# Side-chain swaps in a minibinder against a QdtA cupin protein

The target was the sugar 3,4-ketoisomerase QdtA cupin domain-containing protein from Pontibacter.

Target sequence: MPATPYLLSFHRVGSPEVGFITSTQLAENIPFEIKRVFWTQDTPLGVERGHHANMATEEVLIALSGSIKVLTDTGREKQGFELTHPQEGLYIPAMCWTELYFSEGATALCLTSTDFSEADYIRDYNRFRKLASHIES

Starting binder: DDDIEVDVMPVGKDLIIFLFSKKRKMKVEAIDKNGKPLEVYAYKRSSTVHVPELSKKEKEKVKKAVEESKDPVKAAKEALKEVGVELSVKEE

All structures and binding effects below were predicted by a model, and experiments might show otherwise.

## Variant 1: M9D/Y43S

In the starting design, the first baseline, binder Met9 lay against target Leu71, Lys78 and Gln79, and binder Tyr43 against target His51. The double swap was far less likely to bind, by the model, and was dropped. No reliable complex emerged. Both replacements were shorter and probably gave up packing, but their effects could not be separated.

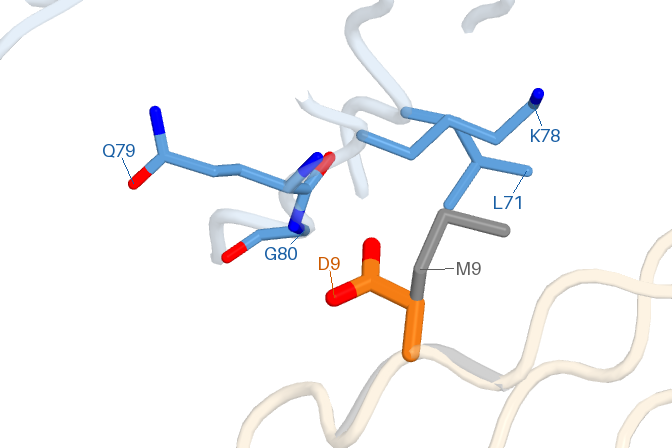
M9D laid onto the earlier design's pose, with the old side chain gray, the new one orange, and target Leu71, Lys78, Gln79 and Gly80 blue. Dashes in these pictures mark polar contacts in a single prediction; the discussion ignores those that don't recur across predictions.

## Variant 2: F18N

Phe18, on the binder's second strand, rested on target Lys78 and Tyr125. With asparagine there, predicted affinity fell sharply, so the baseline stood. The model could not place this binder with confidence. Asparagine was probably too short and polar to cover the surface that the ring had reached.

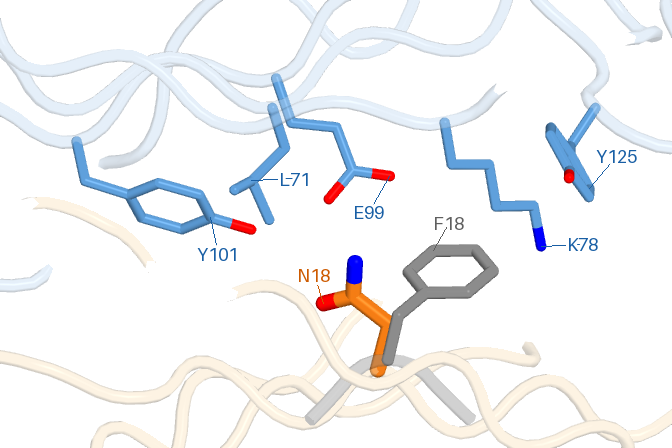
F18N with target Leu71, Lys78, Glu99, Tyr101 and Tyr125.

## Variant 3: I16F

Binder Ile16, also on the second strand, touched target Leu71. Predicted binding was stronger with phenylalanine, and this variant became the baseline. The ring kept Leu71 and reached target Lys69 and Tyr101, while binder Thr48 and His50 lost their contacts with Tyr101. A broad aromatic side chain probably covered this patch of aliphatic and aromatic carbon more fully.

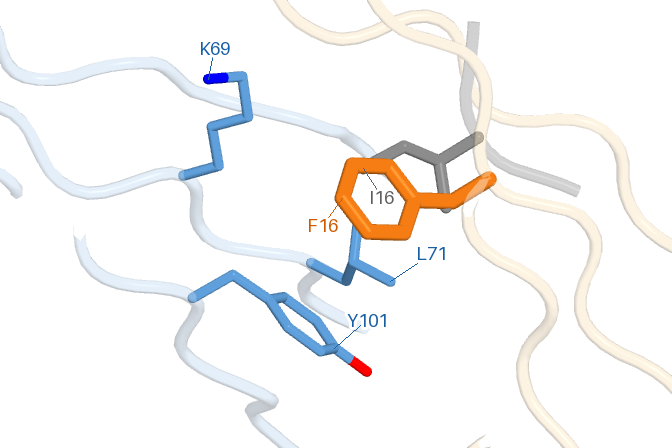
I16F with target Lys69, Leu71 and Tyr101.

## Variant 4: F18K/K22E

Binder Phe18 contacted target Lys78 and Tyr125, while Lys22, in a binder loop, sat near the likewise positive target Arg129. The pair outperformed the baseline in silico, and both swaps were carried forward.

Lys18 still lay against Tyr125 and added a salt bridge to target Glu99, and Glu22 touched target Asn126. Lysine can pack with its hydrocarbon stem while pairing its charged tip. That pairing, relief of the repulsion at position 22, or both may have produced the gain.

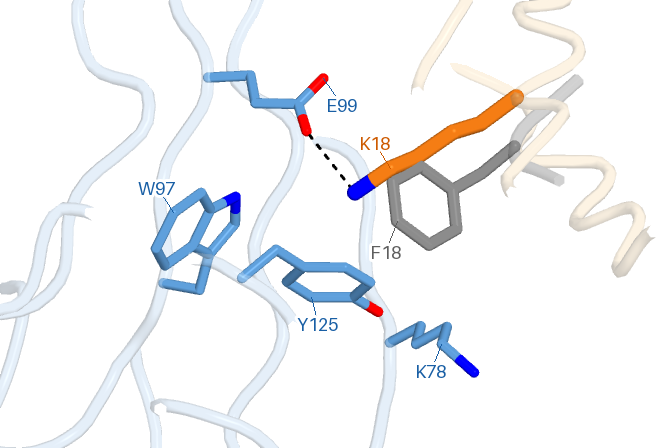
F18K with target Lys78, Trp97, Glu99 and Tyr125.

## Variant 5: V11F/F20I

Val11, on the binder's first strand, nestled against target Lys69, Gly80, Phe81 and Glu82, and binder Phe20 met target Tyr125 and Arg129. These swaps were expected to hurt greatly and were discarded. The model found no dependable binding arrangement. Phenylalanine may have been too bulky for the valine's site, although losing the ring at position 20 could have contributed.

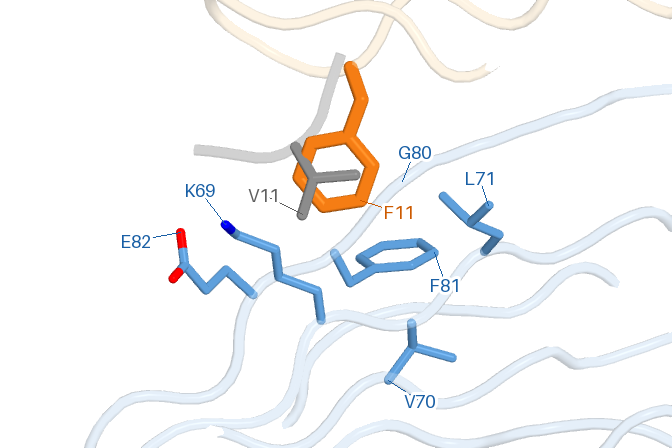
V11F with target Lys69 to Leu71 and Gly80 to Glu82.

## Variant 6: E5K/M9R

Binder Glu5 formed a salt bridge with target Arg129, and binder Met9 covered target Leu71, Lys78 and Gln79. Predicted binding was much weaker, and neither swap was kept.

Lys5 only grazed Arg129, and binder Lys18 lost touch with target Tyr125. Arg9 retained the methionine's contacts and even hydrogen-bonded to the backbone of target Thr72 and Gln79. The lost salt bridge and the added positive charge near Arg129 and Lys78 plausibly outweighed those bonds.

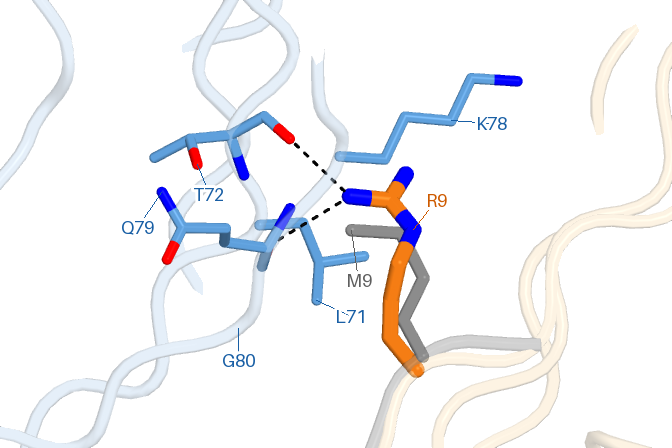
M9R with target Leu71, Thr72, Lys78, Gln79 and Gly80.

## Variant 7: D14P

Asp14, on the binder's second strand, made a salt bridge with target Lys69. The proline variant underperformed badly in silico and was set aside. Pro14 still touched Lys69 but could not pair with its charge. Proline also lacks a backbone amide hydrogen, so it may have disturbed the strand as well.

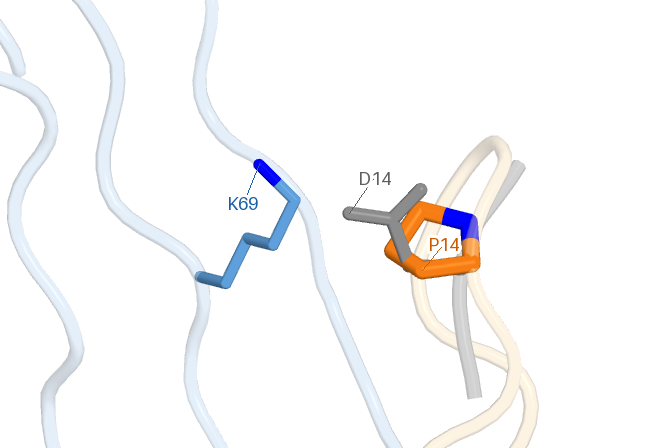
D14P with target Lys69.

## Variant 8: F16E/K18L

Binder Phe16 lay on target Lys69, Leu71 and Tyr101, while binder Lys18 engaged target Glu99 and Tyr125. Predicted affinity fell steeply, leaving the baseline in place. No trustworthy complex was available to inspect. Putting a carboxylate against a greasy patch and removing the charged partner of Glu99 were both plausible causes.

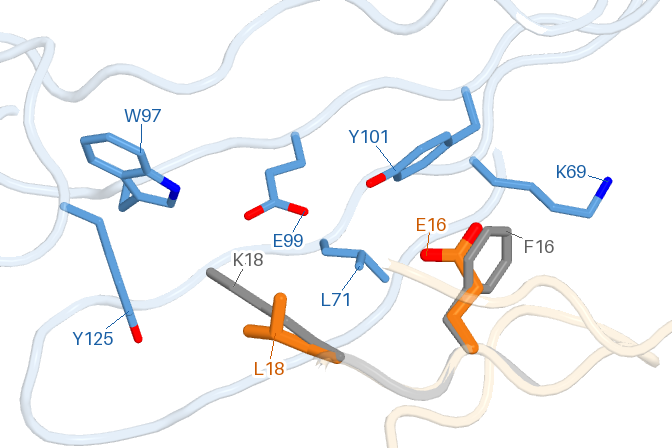
F16E/K18L laid onto the earlier design's pose, with target Lys69, Leu71, Trp97, Glu99, Tyr101 and Tyr125.

## Variant 9: V11H/T48D

Binder Val11 sat against target Lys69 and Gly80 to Glu82, whereas Thr48, on the binder's fifth strand, only brushed target Leu71, Glu99 and Tyr101. By the model, this variant was much less likely to bind, and it was dropped. Its placement on the target was uncertain. Histidine may have crowded the valine's site, or aspartate may have repelled Glu99.

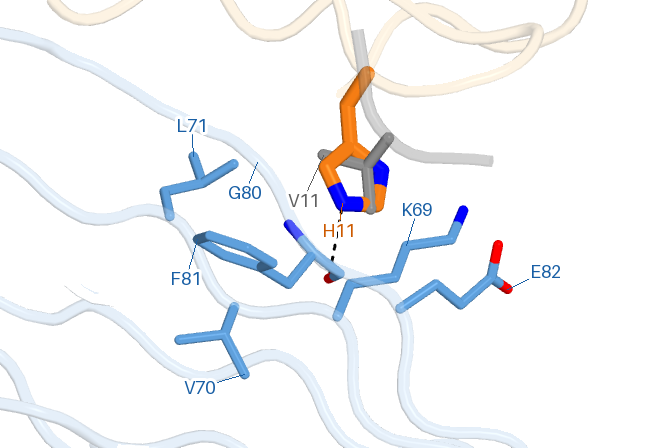
V11H with target Lys69 to Leu71 and Gly80 to Glu82.

## Variant 10: F20R/Y41F

Binder Phe20 touched target Tyr125 and Arg129, and Tyr41, on the binder's fourth strand, touched target Gly46, Glu48 and Tyr101. Predicted binding was about the same, so the baseline was retained. Arg20 kept Tyr125, though it brought a like charge near Arg129, and Phe41 kept Gly46 and Tyr101. The surviving packing apparently sufficed.

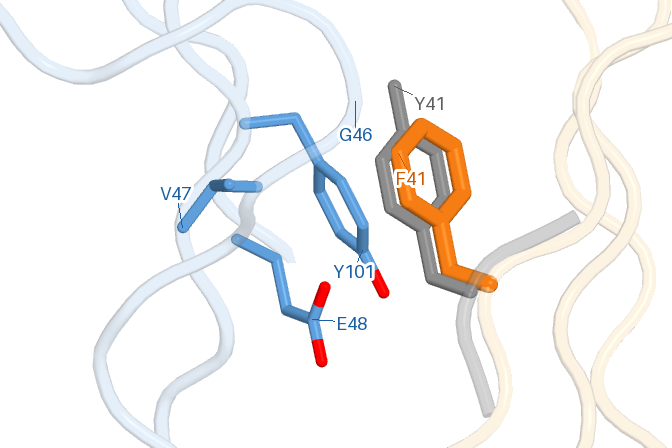
Y41F with target Gly46, Val47, Glu48 and Tyr101.

## Variant 11: M9Y

Met9, on the binder's first strand, contacted target Leu71, Lys78 and Gln79. Predicted affinity rose with tyrosine, which joined the baseline. Tyr9 touched the same residues, so the contacts alone did not explain the gain. A flat, rigid ring may have fitted this surface better than the flexible methionine.

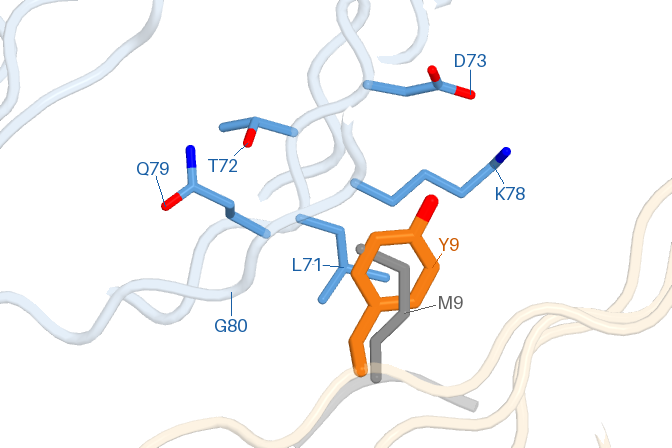
M9Y with target Leu71 to Asp73 and Lys78 to Gly80.

## Variant 12: K18D/K44D

Binder Lys18 paired with target Glu99 and leaned on target Tyr125, while Lys44, in a binder loop, hydrogen-bonded to the backbone of target Arg123. Reversing both charges was expected to hurt severely, and the lysines stayed. Their contacts vanished, leaving Asp18 near target Glu99 and Asp44 near target Asp124. Repulsion at either site or both probably added to the loss.

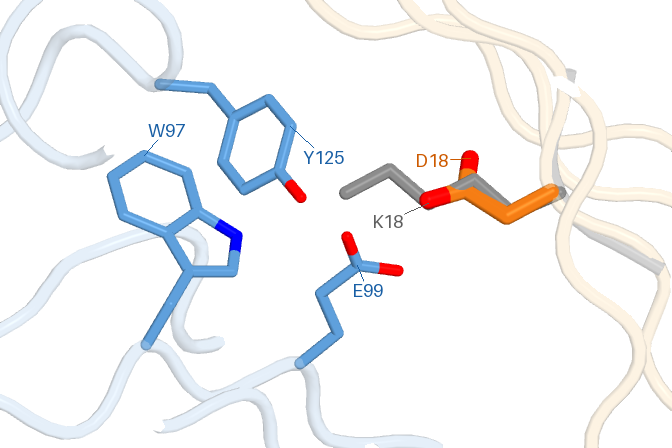
K18D with target Trp97, Glu99 and Tyr125.

## Variant 13: E22D

Binder Glu22 rested against target Asn126. Shortening it to aspartate left predicted affinity essentially level, and glutamate was kept. Asp22 held the contact and added a hydrogen bond to Asn126 without evident benefit, suggesting that either acid suited this loop.

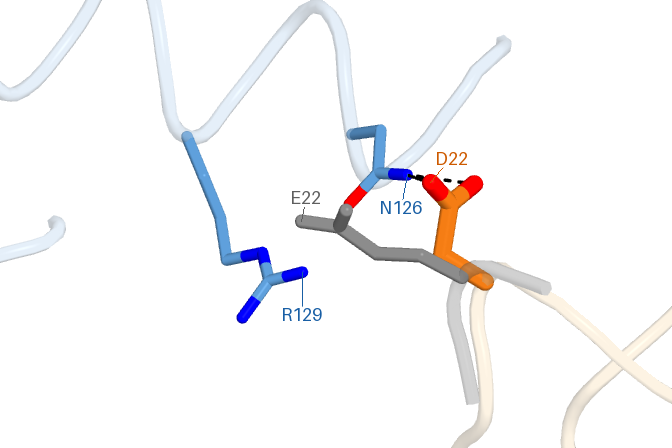
E22D with target Asn126 and Arg129.

## Variant 14: V11G

Binder Val11 filled the space beside target Lys69, Gly80, Phe81 and Glu82. Without its side chain, predicted binding was far weaker, so valine remained.

Gly11 scarcely reached Gly80, and the binder shifted. Binder Pro10 gained a backbone hydrogen bond to Gly80, but binder Glu5 and Asp7 lost their salt bridges to target Arg129 and Lys78, and binder Phe16 left target Tyr101. Valine probably helped seat the binder so that these other contacts could form.

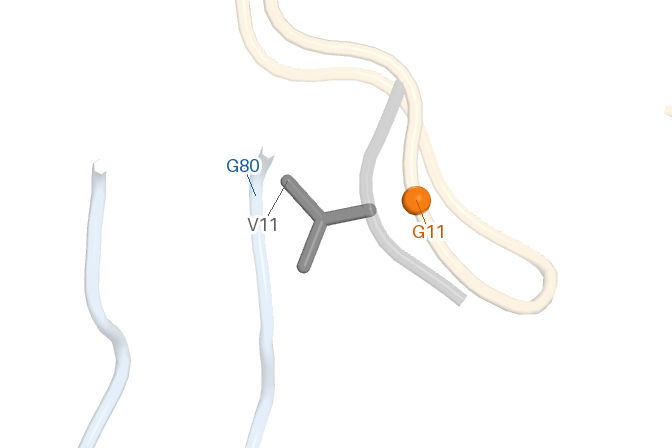
V11G with target Gly80, the old binder laid onto the new pose.

## Variant 15: F20H

In this baseline, binder Phe20 lay against target Tyr125 and Asn126. The histidine variant performed about equally in silico and was not adopted. His20 stayed on Tyr125 and hydrogen-bonded to Asn126. As with arginine earlier, a polar side chain seemed acceptable while it still reached the tyrosine.

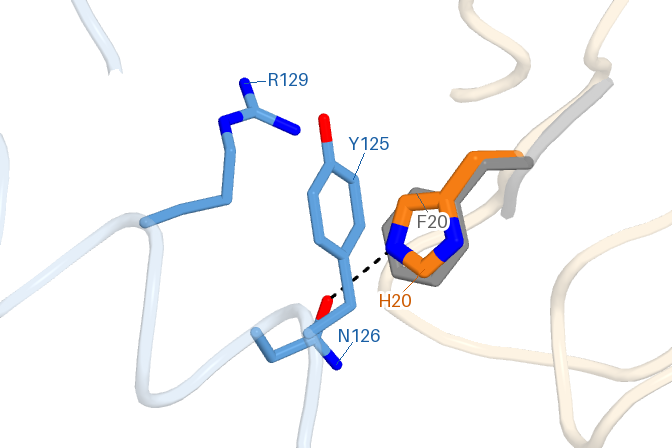
F20H with target Tyr125, Asn126 and Arg129.

## Variant 16: D7Y/G12R

Binder Asp7 formed a salt bridge with target Lys78, and Gly12, in a binder loop, had only glancing contact with target Glu82. The pair underperformed in silico and was rejected.

Tyr7 lay on target Lys78 and Tyr125 without the charge pairing. Arg12 hydrogen-bonded to the backbone of Glu82 and made a salt bridge with target Glu88. These additions may not have repaid the loss of the original salt bridge or of glycine's flexibility.

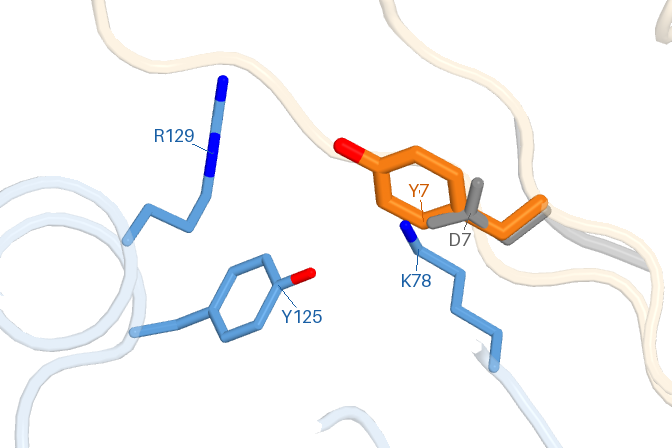
D7Y with target Lys78, Tyr125 and Arg129.

## Variant 17: Y41F

Binder Tyr41 now touched target Gly46 and Tyr101. Removing its hydroxyl made little difference to predicted binding, and the baseline stood. Phe41 had the same partners, implying that the hydroxyl contributed little.

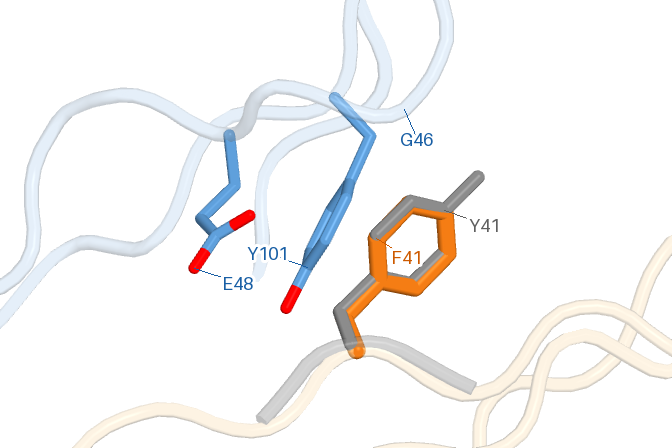
Y41F with target Gly46, Glu48 and Tyr101.

## What the target wants from a binder

The best design carried M9Y/I16F/F18K/K22E. Its predicted binding was far stronger than that of the start, and its interface was modelled with confidence.

Final binder: DDDIEVDVYPVGKDLFIKLFSEKRKMKVEAIDKNGKPLEVYAYKRSSTVHVPELSKKEKEKVKKAVEESKDPVKAAKEALKEVGVELSVKEE

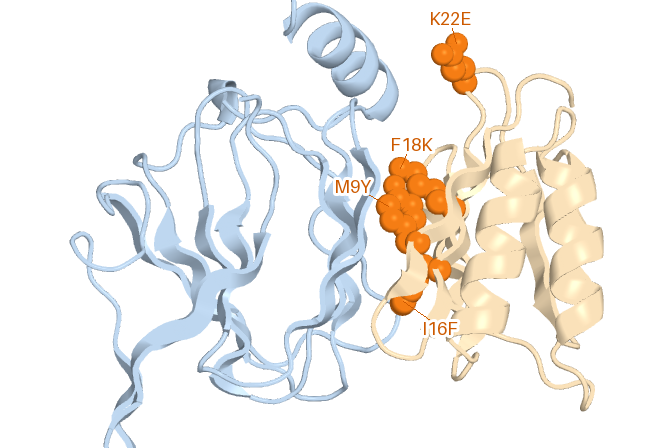
The final complex, with the target pale blue, the binder pale orange and side chains that differ from the start as orange spheres.

The predictions favored an interface centered on the binder's first two strands, with aromatic rings at positions 9 and 16 around target Leu71 and a compact valine at 11. They also favored complementary charges: binder Glu5, Asp7 and Asp14 facing target Arg129, Lys78 and Lys69, and binder Lys18 facing target Glu99. Of these charged positions, only 14 had its salt bridge tested by a lone swap. There was more latitude at binder position 20 (phenylalanine or histidine), 22 (either acid) and 41 (tyrosine or phenylalanine).

Single swaps argued against glycine at binder position 11, proline at 14 and asparagine at 18. With the lesser certainty of paired swaps, the predictions also disfavored rings at 11, charges at 9 or 16, and reversals that set a binder charge beside a like charge on the target.